Working through a nanobody interface with a PemK-like toxin

A glutamate projecting from a helix, with prolines just beyond it, was the landmark of this site on a PemK-like, MazF-like toxin of a type II toxin-antitoxin system from Halobacteria. Every complex described here was modeled, and every binding outcome was predicted rather than measured.

Target: MTRGQLPNRIRRGDVVWVEDPFGFDASDGTDDPDDHPYVIISTDAHPFHGTEYLAMLITTTERDEAIGVQDTDWEYGSLSKPSYISPWTVVTVKDSALFGYQGQLEPIVVDTAVEQLPPYVGL

Starting nanobody: QVQLVESGGGLVQAGGSLRLSCAASGFIPGPFATAWYRQAPGKEREWVAAIFLLRGTTKYADSVKGRFTISRDNAKNTVYLQMNSLKPEDTAVYYCYVMRRSSYWGQGTQVTVSA

The predicted pose of the binder on its target:
């Protein structure tokens, strides 16, 4: 599945592409914001929902700590390569920086990824 | 290789109880999440309940809150779904789902609730 049009409202579980979410991502020798999709993990409880979201990075790097995304893990949509959510990579993304839509993951997948985060921050 | 074995299904009258078990075997430390799904004939599979390993968080679909309880026995590497006050609309094949680095599905166990 290729990148689609963004939905009218961004929801938890949406997988999106983000233009230059940090300036320092370019320090890896790439300025292309298409390198990494992100899964939205925040809800409308976020104080700036609609303008900003919390997200986790999705990569092709397999690690024991990462949450694999298989075809059956999508409400709809897909990624063409084996993909993994990196729960240690929580970032803020701006709504204005979103430019591509890949689909939405099942709630259980997002819940599983988010459940890994508390130990990383001392809880 | 991860294997999931569901058990505890059967025929029960409305108002009755059943306890489903999901035993994980042939694998590494327990999964990050274990969930139950169900699928009635001619309907889409629906999520029922989940339990998460690290904090023991539980979540339930609205249709089963107060009637079903998910729990985990770490010593047996087994997750249970206690189903009380069963209704005919609870009739379905119940599937265990686990997630660690990958997701795995059990074969399913039939629950039939007669009026």
């Amino acid at each position: 599945m290729t990148r689609g049009q963004l939905p009218n409202r961004i929801r938890r579980g949406d997988v999106v592409w983000v233009e230059d979410p940090f300036g320092f991502d370019a320090s890896d020798g790439t300025d292309d914001p298409d390198d990494h999709p992100y899964v939205i993990i925040s809800t409308d409880a976020h104080p700036f929902h609609g303008t900003e979201y919390l997200a986790m990075l999705i990569t092709t790097t397999e690690r024991d700590e990462a949450i694999g995304v298989q075809d059956t893990d999508w409400e709809y949509g897909s990624l063409s390569k084996p993909s993994y959510i990196s729960p240690w990579t929580v970032v803020t993304v701006k709504d204005s920086a979103l430019f591509g839509y890949q689909g939405q993951l099942e709630p259980i997948v997002v819940d599983t990824a988010v459940e890994q985060l508390p130990p990383y921050v001392g809880l | 290789q991860v294997q999931l074995v569901e058990s505890g299904g059967g025929l029960v009258q409305a108002g009755g109880s059943l306890r489903l078990s999901c035993a994980a075997s042939g694998f590494i430390p327990g999964p990050f999440a274990t969930a139950w799904y169900r699928q009635a004939p001619g309907k889409e599979r629906e999520w029922v309940a989940a339990i998460f390993l690290l904090r023991g968080t539980t979540k339930y679909a609205d249709s089963v809150k107060g009637r079903f309880t998910i729990s985990r026995d770490n010593a047996k590497n087994t997750v249970y779904l206690q189903m009380n006050s069963l209704k005919p609309e609870d009739t379905a094949v119940y599937y265990c789902y686990v997630m660690r680095r990958s997701s795995y599905w059990g074969q399913g166990t039939q629950v039939t609730v007669s009026a």

Numbering runs sequentially along each chain, not by an antibody scheme. That glutamate, the target's Glu115, met the binder's CDR2 residues Arg55 and Thr57. CDR1 lay against the same helix, while CDR3 reached across to an acidic loop carrying Glu62 and Asp64.

Round 1 tried F32Y+A33P+R55I+K59L, and predicted affinity decreased sharply. Binder Phe32 and Ala33 had rested against target Thr112, while Arg55 and Lys59 had formed salt bridges with target Glu115 and Asp111. No reliable pose emerged. Putting hydrophobic groups opposite those carboxylates was a plausible cause, though the replacements were not separated.

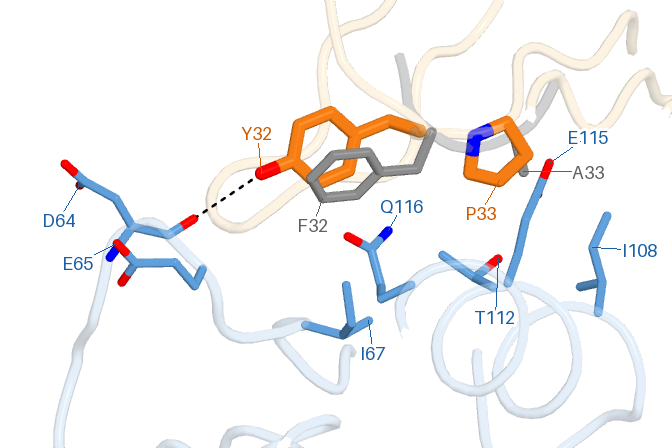
F32Y and A33P near target Ile67, Thr112 and Gln116, with old side chains gray, new ones orange and target residues blue. These views use one predicted model apiece and draw its polar contacts as dashes; some don't hold up in repeat predictions, and the text doesn't count them.

In round 2, M99I+S103K in CDR3 left predicted affinity about unchanged. Met99 had touched target Ile67, Val109 and Thr112, whereas Ile99 sat against Ile108 and Thr112. Lys103 traded serine's hydrogen bonds to target Gln70 and Asp73 for an Asp73 salt bridge and a hydrogen bond to the Gly68 backbone. The starting design stayed.

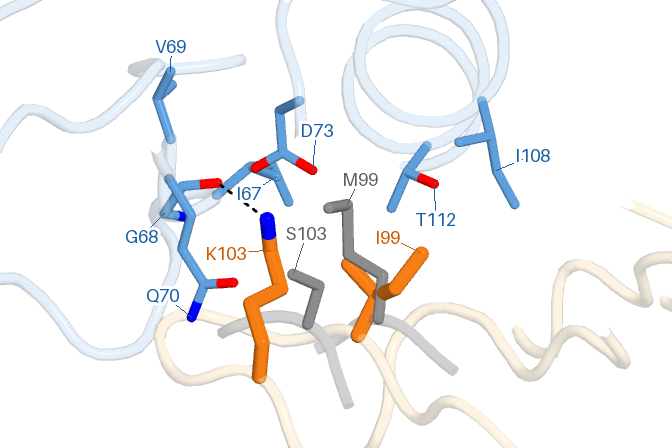
S103K and M99I beside target Gly68, Gln70, Asp73, Ile108 and Thr112.

R55I alone, in round 3, caused a large decrease in predicted affinity. Arginine had both paired with target Glu115 and leaned on Pro118, and with isoleucine the complex could not be placed confidently. The charge pair probably helped anchor CDR2.

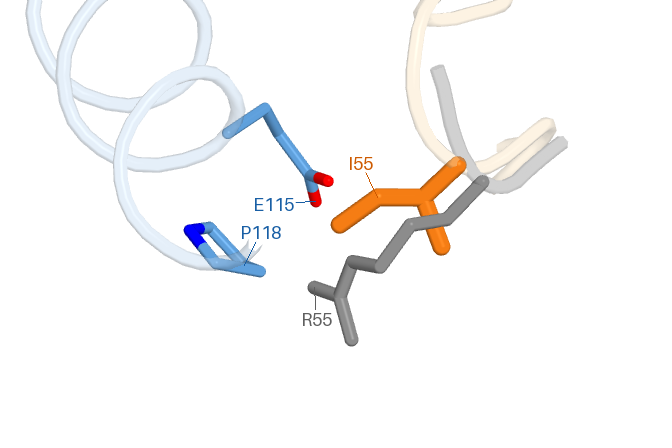
R55I opposite target Glu115 and Pro118.

Round 4 tested S103K by itself, and predicted affinity decreased. Lysine again reached target Asp73, but serine's hydrogen bonds to Gln70 went, as did binder Tyr97's contact with target Ile108. The new salt bridge apparently did not repay those losses here. Comparison with round 2 suggested that Ile99 had offset the cost.

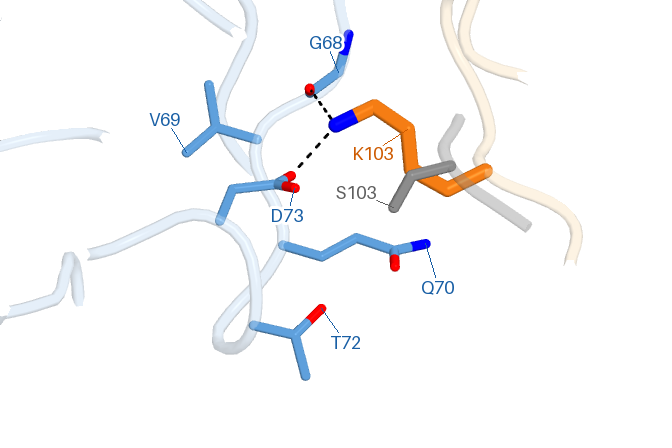
S103K near target Gly68, Gln70 and Asp73.

With A35G+F52I+T57D+S103E in round 5, predicted affinity fell steeply. No dependable pose was found. Binder Ala35 had only grazed the target, but Phe52 had covered Ile108, Asp111, Thr112 and Glu115 along the helix. Besides shrinking that cover, the set put acids where Thr57 and Ser103 had bonded to target Glu115 and Asp73, which likely introduced repulsion.

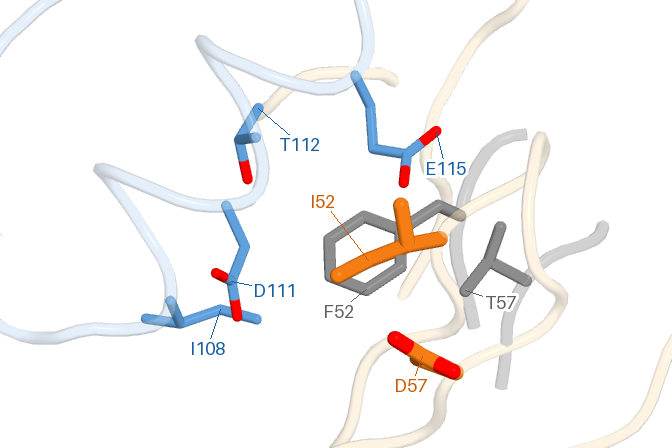
F52I and T57D facing target Ile108, Asp111, Thr112 and Glu115.

Round 6, R101Q, made no appreciable difference to predicted affinity and was not kept. This CDR3 arginine had formed salt bridges with target Glu62 and Asp64. Glutamine still hydrogen bonded to Asp64 and preserved the backbone pairing with Gly68, so positive charge seemed dispensable here.

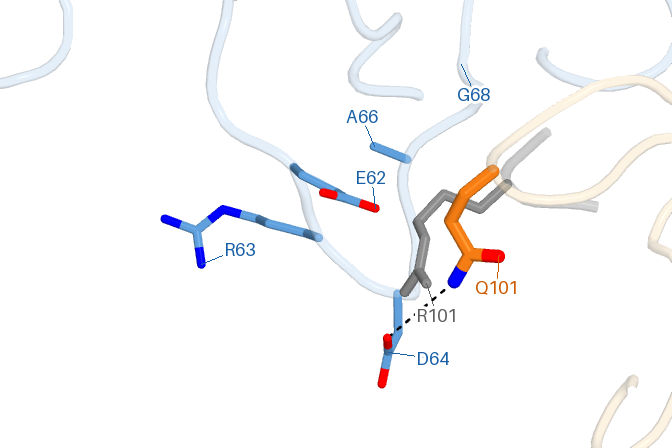
R101Q beside target Glu62, Asp64 and Gly68.

Round 7 brought L54S+T57I+Y97L+S103T and a large drop in predicted affinity. Binder Leu54 had lain against target Gln116 and Pro119, Tyr97 against Ile108, and Ser103 beside Gln70 and Asp73. Isoleucine could not supply Thr57's hydrogen bond to Glu115, but without a credible pose, no single replacement could be blamed.

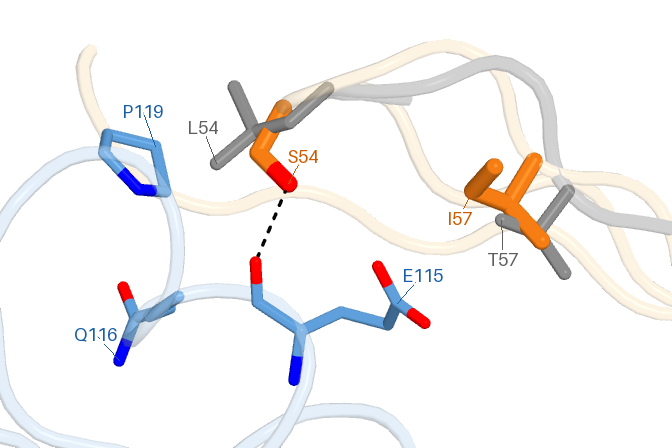
L54S and T57I near target Glu115, Gln116 and Pro119.

F32Y+S103K, in round 8, decreased predicted affinity. Phe32 had nestled among target Ile67, Thr112 and Gln116, whereas Tyr32 only brushed Gln116. Lys103 bonded as before, and binder Leu54 lost touch with Gln116. The tyrosine seemed poorly seated, although S103K had caused a decrease without it.

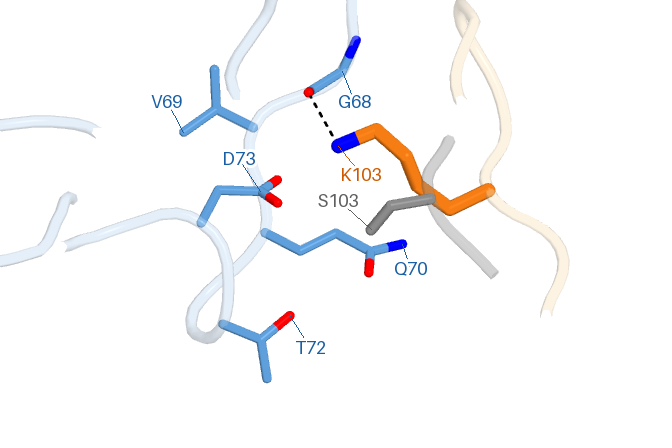
S103K with target Gly68, Gln70 and Asp73.

Round 9 paired F32Y+R101K, and predicted affinity decreased greatly. Both replacements were chemically conservative, yet the modeling gave no trustworthy pose, leaving no new contacts to explain the loss. The starting sequence remained the best design so far.

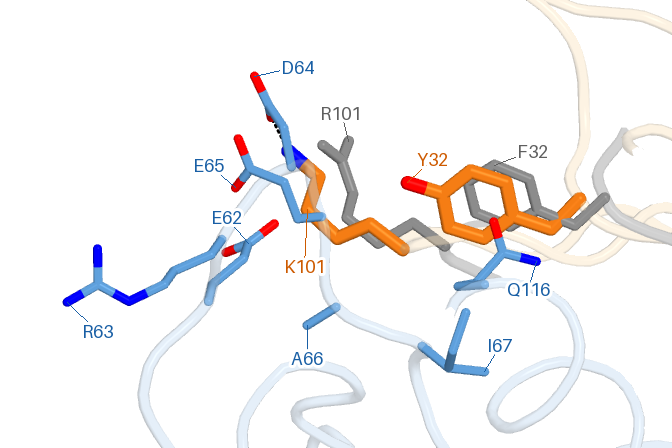
R101K and F32Y near target Glu62, Asp64, Glu65 and Ile67.

Round 10 combined F32Y+L54P+R101K+S103K, and predicted affinity increased. Tyr32 now filled phenylalanine's old place and hydrogen bonded to the backbone of target Glu65. Lys101 kept arginine's salt bridges while adding contact with target Tyr84 and backbone pairing with Ala66, and Lys103 paired with Asp73. Pro54 retained contact with target Pro119, and the neighboring binder Leu53 gained a backbone hydrogen bond to Gln116.

Proline may have shaped CDR2 so that the other replacements could settle, but it was never tested alone. The whole set was carried forward as the best design so far.

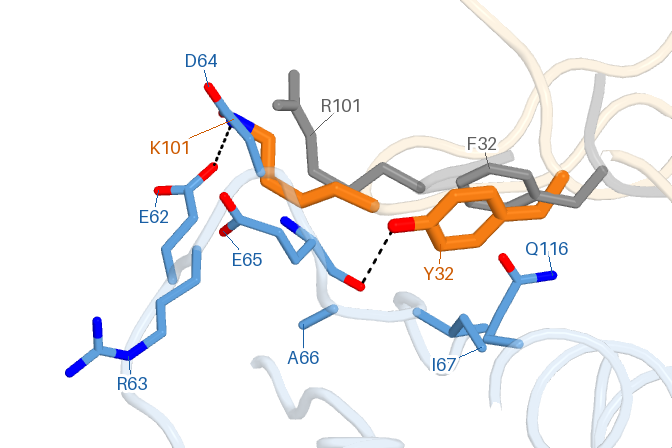
R101K and F32Y along the target loop from Glu62 to Ile67, with Gln116 nearby.

G30P followed in round 11 and increased predicted affinity. Neither glycine nor proline at this CDR1 position made lasting contact with the target, and binder Met99 actually lost contact with target Thr112. The contacts did not explain the gain, though proline may have stiffened the loop in a useful shape. It was kept.

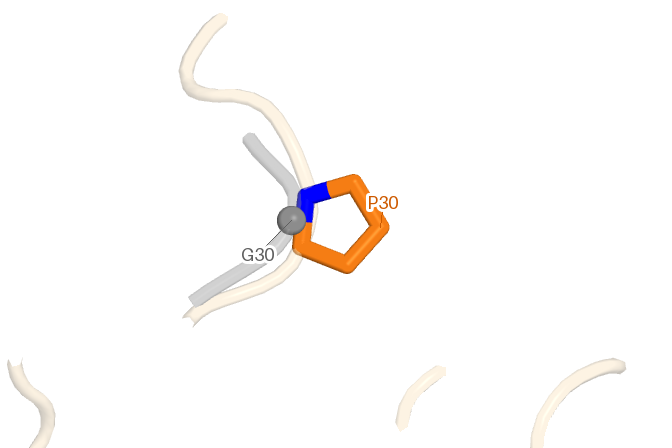
G30P, with no target residue close enough to draw.

In round 12, P29K+M99I raised predicted affinity. Pro29 in CDR1 had made no persistent contact, whereas Lys29 formed a salt bridge with target Asp64, as did binder Arg100. Ile99 kept methionine's contact with target Ile108 and recovered Thr112. Charge matching and a snugger hydrophobic fit could both have contributed, despite a few contacts lost elsewhere. This became the best design so far.

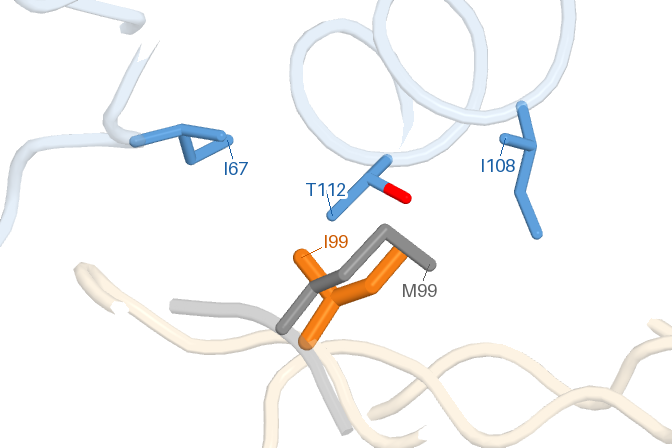
M99I among target Ile67, Ile108 and Thr112.

After T34M in round 13, predicted affinity held roughly level. Neither side chain at this CDR1 position engaged the target steadily. Binder Lys101 took over target Asp64 from Lys29 and Arg100, while Phe52 and Tyr97 regained Ile108, apparently an even exchange. The replacement was not retained.

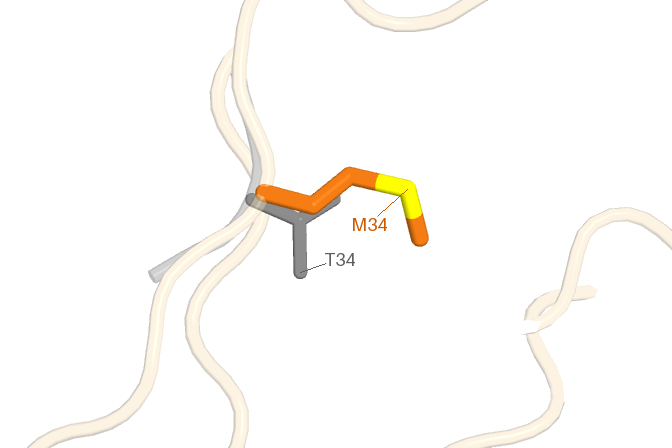
T34M, with no target residue within drawing range.

Round 14 tried I28T+T34M, with essentially no change in predicted affinity. Both CDR1 positions stayed clear of the target. The same aromatic contacts with target Ile108 returned and binder Arg100 let go of Asp64, so the best design so far stood.

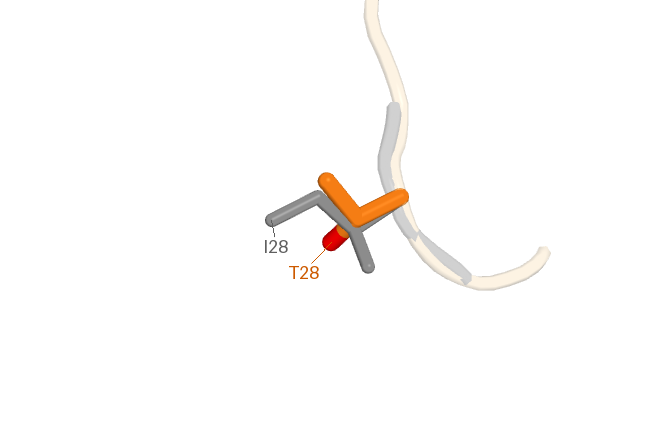
I28T, with no target residue near enough to show.

K29R+Y32F+T34M+I99V lowered predicted affinity in round 15. Arg29 paired with target Glu65 as well as Asp64, but Phe32 lacked the hydroxyl that had bonded to the Glu65 backbone, and the smaller Val99 no longer reached Ile108. Those losses may have outweighed the added charge pairing, and the set was dropped.

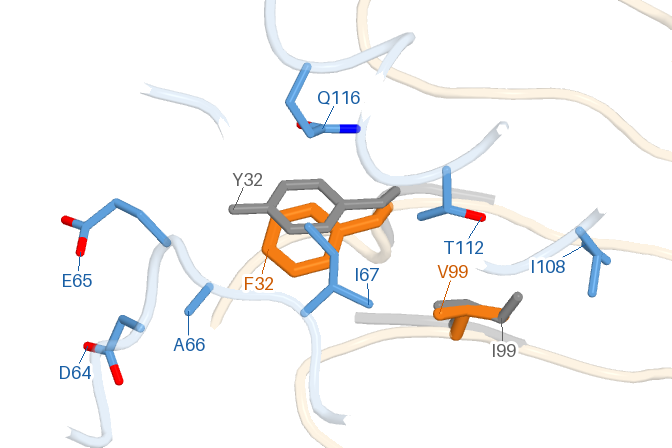
Y32F and I99V near target Glu65, Ile67, Ile108 and Thr112.

Round 16 introduced R55L+Y97K, and predicted affinity decreased. Leu55 still touched target Pro118 but gave up the Glu115 salt bridge. Lys97, replacing a tyrosine by then only lightly engaged, gained one with target Asp73. In line with round 3, losing Arg55 was the likelier cause.

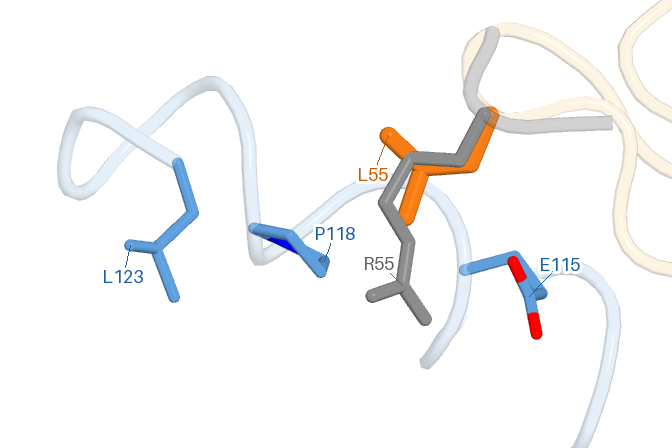
R55L beside target Glu115, Pro118 and Leu123.

The best design overall came from round 12 and carried P29K+G30P+F32Y+L54P+M99I+R101K+S103K. Its modeled interface was confident, and its predicted affinity was far above that of the start.

Final nanobody: QVQLVESGGGLVQAGGSLRLSCAASGFIKPPYATAWYRQAPGKEREWVAAIFLPRGTTKYADSVKGRFTISRDNAKNTVYLQMNSLKPEDTAVYYCYVIRKSKYWGQGTQVTVSA

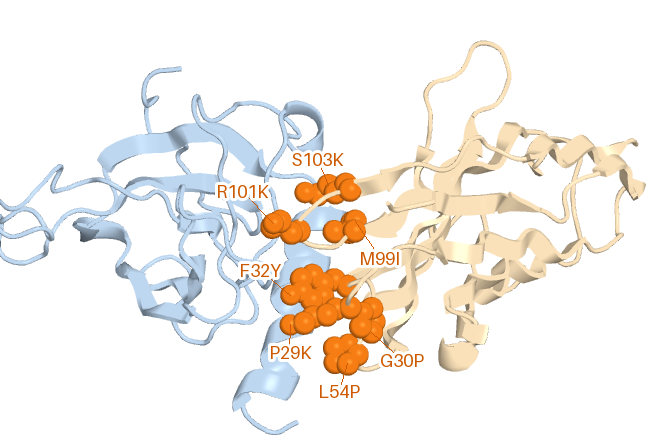
The final complex, with the target pale blue, the binder pale orange and side chains differing from the start as orange spheres.

On the target helix, the predictions favored a binder with Arg55 and the Thr57 hydroxyl at Glu115, Lys59 at Asp111, and Phe52 and Ile99 covering the surface around Ile108 and Thr112. Of these, only Arg55 was tested alone. At the acidic loop they favored Lys29 near target Asp64, Tyr32 bonding to the Glu65 backbone, and a long polar side chain at binder position 101, with its backbone paired to Gly68. Proline was favored at binder position 30 and, within a combination, at 54.

The predictions argued against hydrophobic replacements for Arg55 and, less directly, against acids facing the target's carboxylates or smaller side chains at binder positions 52 and 99. Tyr32, Lys101 and Lys103 were favored only together with Pro54, so they were best treated as a set.